Student: The target is a phage tail assembly chaperone from Pseudomonadota: MNYKSLLKPNSAPTEIPALGQKVFVRRLSSTELDDYLKAIDRETDNDKLNVLGIELFLGALVNEDGSKPKKTDLPTVAELLAVHAPGDLKEAVMDVQRNSYGTLETARKN

The starting nanobody is: DVQLQESGGGLVQAGGSLRLSCAASGSINSLFAMGWWRQAPGKEREFVARIMGGGRTTLADSVKGRFTISIDSAENTLALQMNRLKPEDTAVYYCFAFNFNKYWGQGTQVTVSS

Co-folded model of the target and the binder:
Amino acid sequence: MNYKSLLKPNSAPTEIPALGQKVFVRRLSSTELDDYLKAIDRETDNDKLNVLGIELFLGALVNEDGSKPKKTDLPTVAELLAVHAPGDLKEAVMDVQRNSYGTLETARKN
Amino acid sequence: DVQLQESGGGLVQAGGSLRLSCAASGSINSLFAMGWWRQAPGKEREFVARIMGGGRTTLADSVKGRFTISIDSAENTLALQMNRLKPEDTAVYYCFAFNFNKYWGQGTQVTVSS
Repeated sequence: MNYKSLLKPNSAPTEIPALGQKVFVRRLSSTELDDYLKAIDRETDNDKLNVLGIELFLGALVNEDGSKPKKTDLPTVAELLAVHAPGDLKEAVMDVQRNSYGTLETARKN
Repeated sequence: DVQLQESGGGLVQAGGSLRLSCAASGSINSLFAMGWWRQAPGKEREFVARIMGGGRTTLADSVKGRFTISIDSAENTLALQMNRLKPEDTAVYYCFAFNFNKYWGQGTQVTVSS
């Protein structure tokens, strides 16, 4: 058995509603979470915190078959900020976080 | 949105234990992470411990094996059990929470005497 096969992307994407449509998301890797948390820990500017969250959301998007979207098929952070309310962006980012890591309610059992 | 209130700080002798608590107003279901940071006099605030959704915990190297972080979502409280305390653990300890925004408590003083 070649256990390097464990490096293949995770299983089928999860379909979630986000920003007025249905999107497909993958589970973020442990390294991606750690990098995000390090960036948040250093950052005090709310606008930059918002950008970091939206980048996390965009990085989680996949095609229905689980493949990576083309860069030209993704909106930019600036484009999303221009058209969506902050609360809607917050919900989208939180849904990606929840899909990858669950909520603190589930943490109470560890 | 979320307000945090720490308790349980105080004076303790080296080698002793303290348990800090942080009460959150609102539902912690919306939080991605909660944790503890500390700030000693003349130093920058430093990371101590964090618990994530799904139960994953991370501790700073300086406290691994001595501190334990836990959460009770039914009571909206976060706890930090601090054992084998050292004078270098003396600091103001701040409760921290995160979802899309950052939230901080007001801090509770922990003083470890030799």

Where do they meet?

Tutor: At a mostly helical site spanning target Leu33 to Asn50 and Lys90 to Arg108. All three CDRs and some framework residues make contact, and numbering is sequential along each chain. Every structure and outcome here is computed, not measured.

Student: The first trial is Phe100→Gly in CDR3, where the ring rests against target Asn50, Lys90 and Val93. Is that likely to hurt?

Tutor: No, predicted binding stays about the same, so the starting design remains the parent, our running best. Glycine only grazes target Leu49 and Asn50, suggesting that the ring adds little overall.

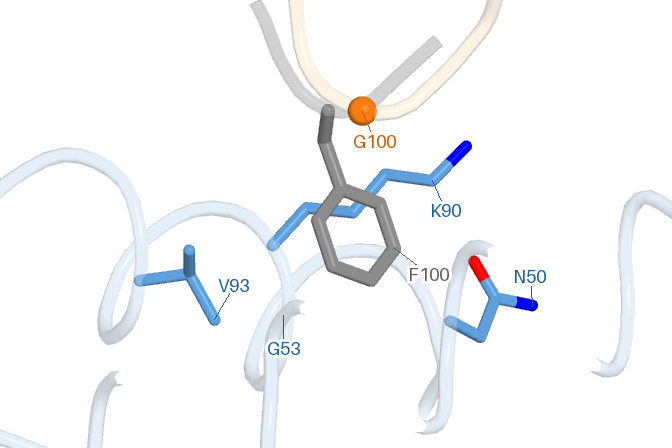
Phe100→Gly near target Asn50, Lys90 and Val93, with the old side chain gray, the new one orange and target residues blue. Only one of the repeated predictions is pictured each time, with dashes for its possible hydrogen bonds; the description keeps to bonds found in a majority of the models.

Student: CDR2's Arg56 forms a salt bridge with target Asp34. Is Arg56→Tyr neutral?

Tutor: No, it is predicted to be detrimental. Tyrosine lies against target Tyr101 instead, which apparently does not repay the lost charge pair.

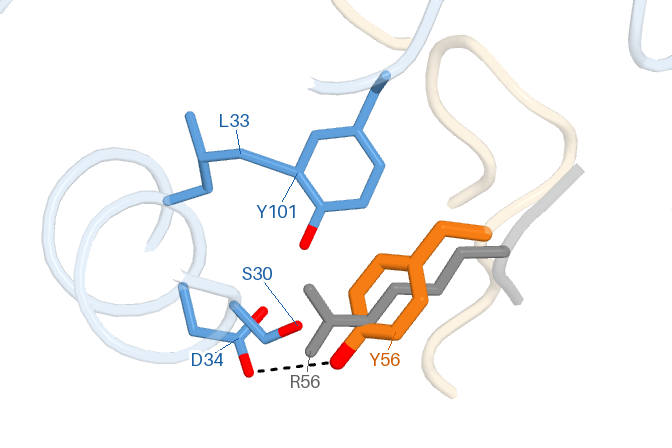
Arg56→Tyr with target Leu33, Asp34 and Tyr101.

Student: Met34 in CDR1 contacts target Leu104. Give me a call on Met34→Ile: keep, cut or indifferent?

Tutor: Indifferent; modelled binding is flat and the parent stays. Isoleucine makes the same contact, so either hydrophobic side chain seems to serve.

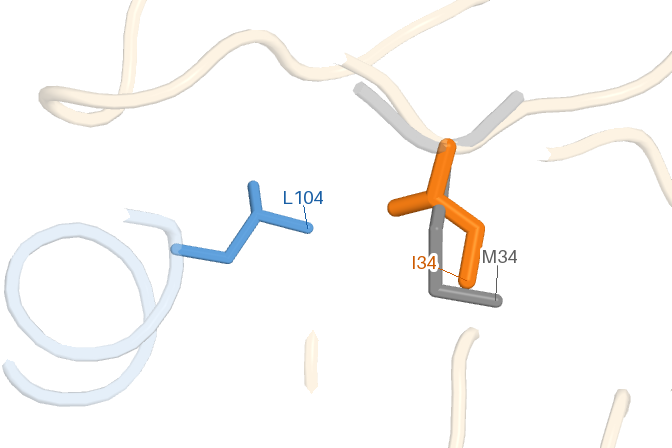
Met34→Ile beside target Leu104.

Student: CDR3's Phe98 sits against target Tyr36 and Ile40. Does Phe98→Val disrupt association?

Tutor: Yes, in the prediction. Valine keeps Ile40 but loses Tyr36, and binder Lys102 stops packing against Ile40. The smaller side chain probably underfills this hydrophobic patch.

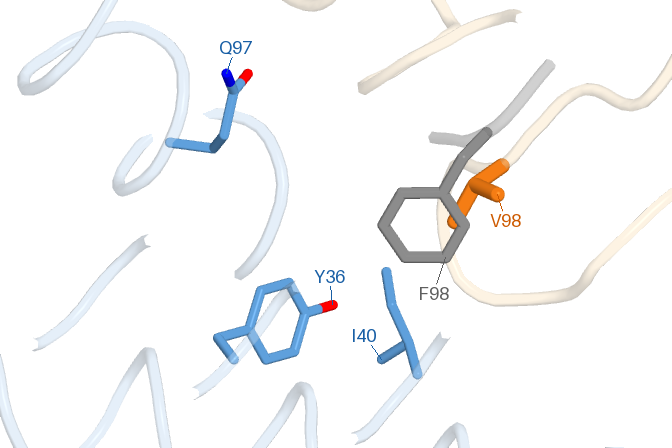
Phe98→Val with target Tyr36, Ile40 and Gln97.

Student: Does Phe98→Ile, replacing that same ring, make the binder stick better?

Tutor: No, computed binding is worse than the parent's. The same contacts disappear as with valine, so the patch seems to need the ring's reach or flat shape as well as hydrophobicity.

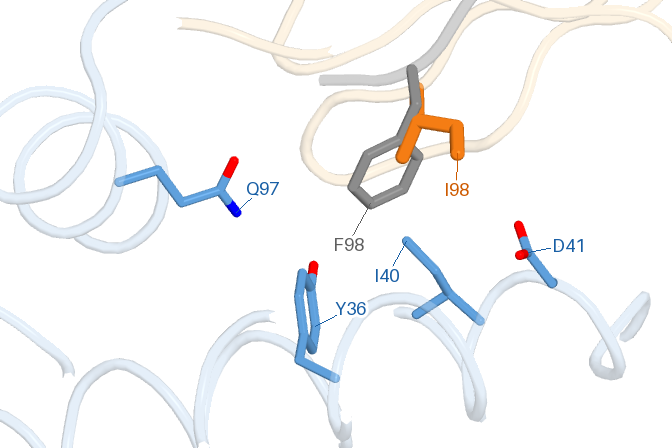
Phe98→Ile with target Tyr36, Ile40 and Gln97.

Student: Gly53 in CDR2 brushes target Tyr101 through Leu104. Does Gly53→Tyr reduce affinity?

Tutor: Yes, predicted affinity falls. The ring meets target Tyr101, but the binder shifts, and its Asn29 and Leu31 lose their packing on target Glu105 and Leu104. There is probably too little room for a bulky residue.

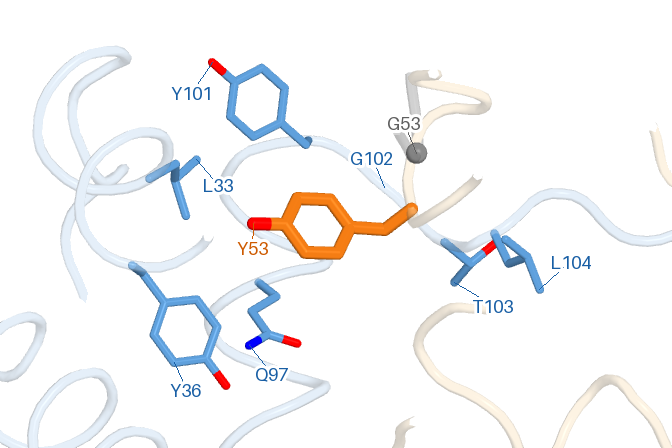
Gly53→Tyr beside target Tyr101, Gly102, Thr103 and Leu104.

Student: CDR1's Leu31 leans on target Leu104. Is Leu31→Gln likely to hurt?

Tutor: No, the modelled interaction is about unchanged, and leucine stays. Glutamine hardly reaches Leu104, but binder Ile28, Met34 and Ile71 also contact that residue and may compensate.

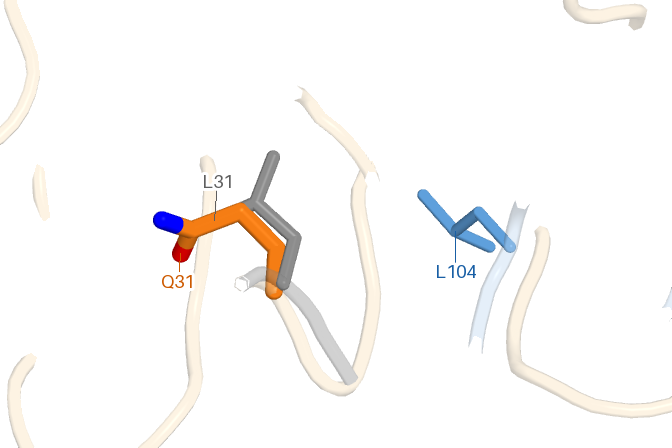
Leu31→Gln beside target Leu104.

Student: The binder's Tyr103, in CDR3, just skims target Lys90. Is Tyr103→Arg neutral?

Tutor: No, it is predicted to be beneficial and becomes the parent. Arginine has no lasting target contact, so any benefit looks indirect. Framework Trp37 and Phe47 gain contacts with target Thr44 and Asp41, respectively, while some contacts elsewhere vanish. The cause is unclear.

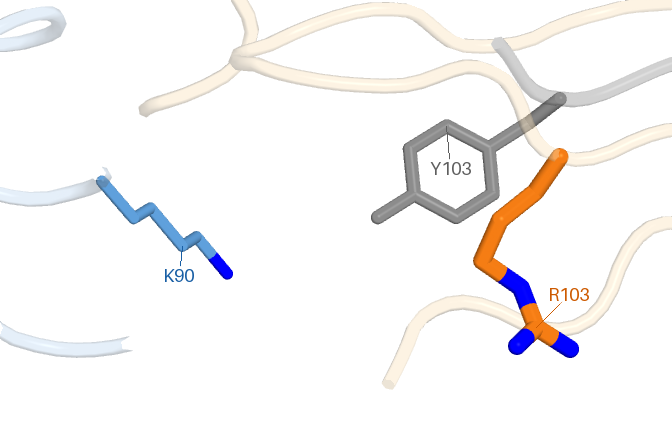
Tyr103→Arg near target Lys90.

Student: In this parent, Phe100 touches target Asn50, Ile54, Leu89, Lys90 and Val93. What is your call on Phe100→Val?

Tutor: Keep; predicted binding improves, giving a new parent. Valine retains only Lys90 and Val93. Since glycine was tolerated earlier, the ring may bring as much crowding as benefit, whereas a compact hydrophobic group could pack comfortably.

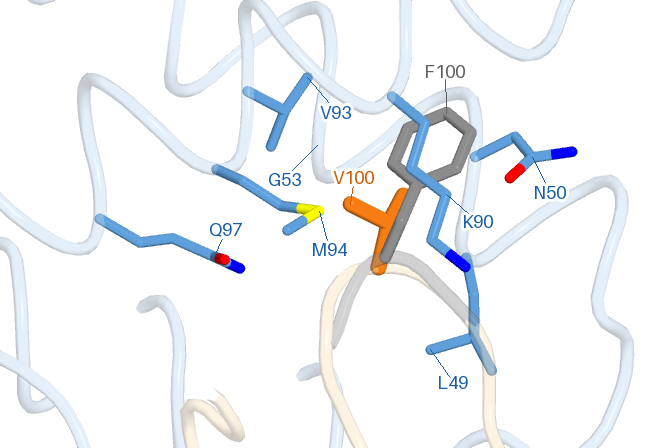
Phe100→Val with target Asn50, Lys90 and Val93.

Student: Arg56 now only grazes target Leu33, and Val100 rests on target Lys90 and Val93. Does Arg56→Thr/Val100→Thr disrupt association?

Tutor: Yes, computed association weakens. Thr56 has no steady partner, Thr100 keeps valine's contacts, and binder Met52 trades target Leu33 for Tyr101. Losing the charge or putting a hydroxyl beside Val93 could each cost something, but this trial cannot separate them.

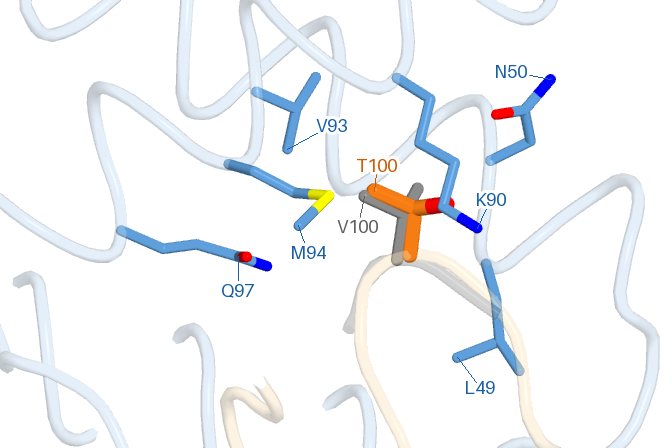
Val100→Thr with target Lys90 and Val93.

Student: CDR2's Arg50 lies against target Leu37 and forms a salt bridge with Asp41. Does Arg50→Tyr improve binding?

Tutor: No, predicted binding is far worse. Tyrosine keeps Leu37 but loses Asp41, and binder Arg56 regaining its bridge to target Asp34 does not rescue it. Arginine probably suits this spot by offering both a hydrocarbon stem for the leucine and a positive tip for the aspartate.

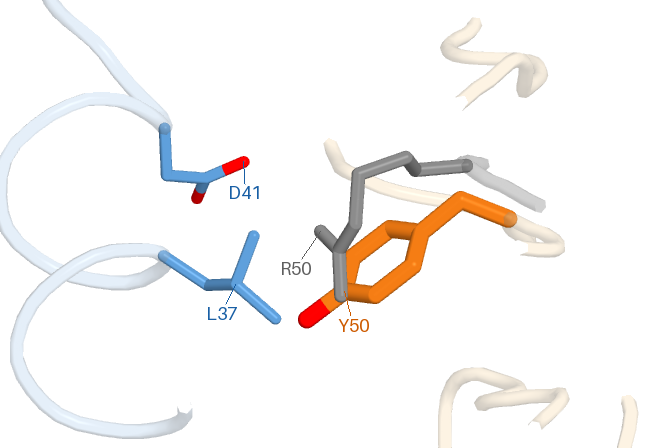
Arg50→Tyr with target Leu37 and Asp41.

Student: Phe32 in CDR1 nestles among target Tyr36, Leu37, Gln97 and Tyr101. Does Phe32→Pro reduce affinity?

Tutor: Yes, predicted affinity drops sharply. Proline retains only Tyr101, and binder Asn99 loses its backbone hydrogen bond with target Gln97. The ring likely ties both stretches of the site together, and proline may also distort the loop.

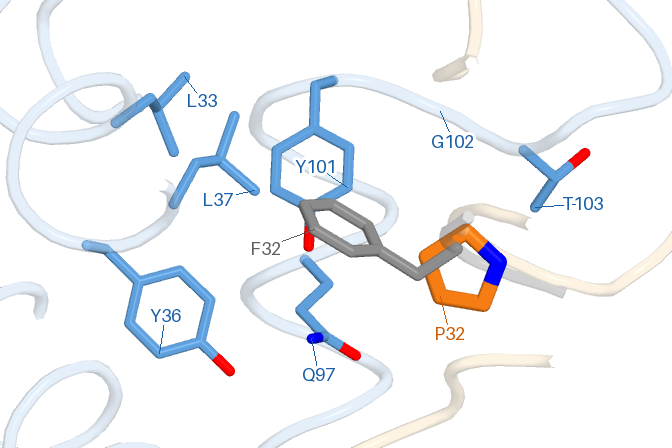
Phe32→Pro with target Tyr36, Leu37, Gln97 and Tyr101.

Student: CDR2's Met52 covers target Leu33 and Leu37, while Arg56 brushes Leu33. Is Met52→Thr/Arg56→Trp likely to hurt?

Tutor: Yes, the prediction is worse. Thr52 touches target Leu37 and Tyr101 but not Leu33, and Trp56 finds no stable contact. Uncovering Leu33 may contribute, though neither mutation can be blamed alone.

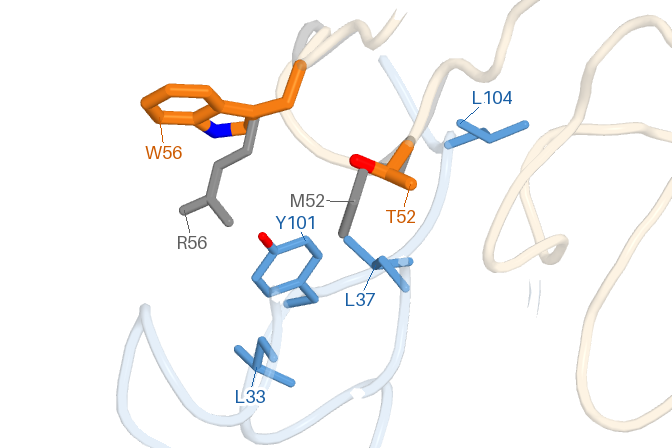
Met52→Thr/Arg56→Trp with target Leu33, Leu37 and Tyr101.

Student: CDR2's Thr58 has no steady contact. CDR3's Asn99 touches target Met94 and has that backbone hydrogen bond with Gln97. Is Thr58→Arg/Asn99→Asp neutral?

Tutor: No, the pair is predicted to help and becomes the parent. Arg58 forms a salt bridge with target Asp41, while Asp99 keeps asparagine's contacts and adds a bridge to target Lys90. Matching charges plausibly explain the gain, though the credit goes to the pair.

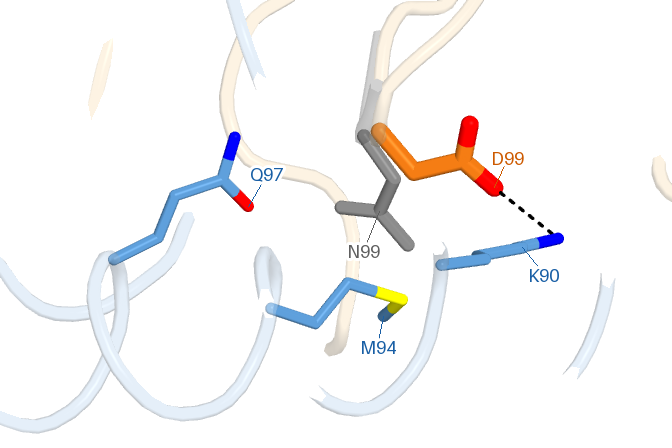
Asn99→Asp with target Lys90, Met94 and Gln97.

Student: CDR1's Ala33 skims target Leu104, and Asp99 engages target Lys90, Met94 and Gln97. Keep or cut Ala33→Val/Asp99→Glu?

Tutor: Cut; modelled binding is much worse. Glu99 preserves the salt bridge and hydrogen bond but loses the packing on Lys90 and Met94. Val33 makes only glancing contacts, binder Phe32 moves off target Tyr36, and binder Leu31 and Ile71 leave Leu104. Added bulk may upset the fit, through either mutation or both.

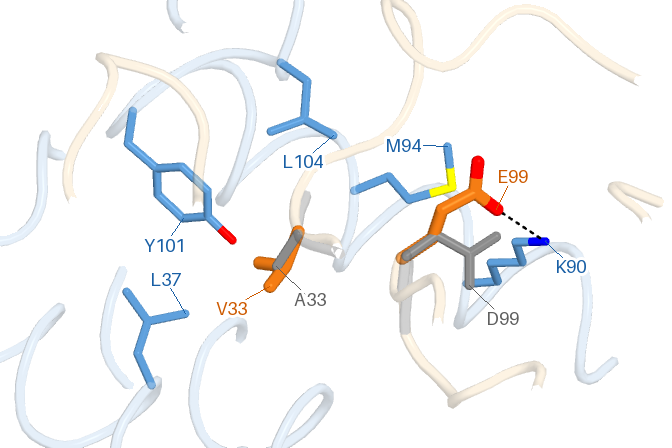
Ala33→Val/Asp99→Glu with target Leu37, Lys90, Met94, Tyr101 and Leu104.

Student: Arg58 pairs with target Asp41. Does Arg58→Val disrupt association?

Tutor: Yes, predicted binding weakens, so arginine stays. Valine makes no lasting contact. With Asp99 unchanged, this supports a contribution from Arg58's salt bridge in its own right.

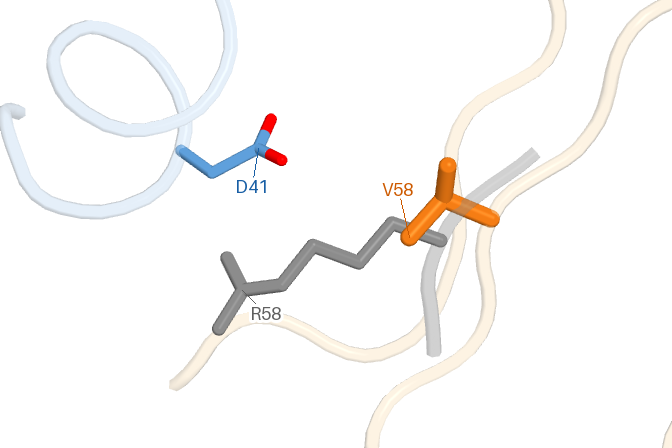
Arg58→Val near target Asp41.

Student: Which design is best overall?

Tutor: The one carrying Thr58→Arg/Asn99→Asp/Phe100→Val/Tyr103→Arg. It is predicted to bind far better than the start, with a confidently modelled interface: DVQLQESGGGLVQAGGSLRLSCAASGSINSLFAMGWWRQAPGKEREFVARIMGGGRTRLADSVKGRFTISIDSAENTLALQMNRLKPEDTAVYYCFAFDVNKRWGQGTQVTVSS

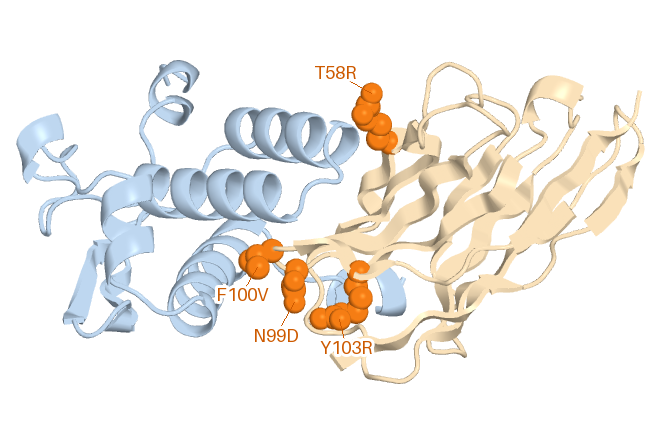
The final complex, with the target pale blue, the binder pale orange and side chains that differ from the start as orange spheres.

Student: So what does this target want from a binder?

Tutor: The predictions favor positive charge facing target Asp41, from binder Arg50 and Arg58, and keeping Arg56 near target Asp34, although that bridge comes and goes. They favor binder Phe32 against target Tyr36, Gln97 and Tyr101, and Phe98 against target Ile40. Binder position 100 does best with compact valine beside target Val93. Asp99 complements target Lys90, though its separate benefit is untested, and Arg103 is favored for unclear reasons.

Around target Leu104, binder positions 31 and 34 tolerate some change. The predictions argue against shrinking Phe32 or Phe98, replacing those interface arginines with uncharged residues, putting bulk at Gly53, or enlarging binder positions 33 and 99 together.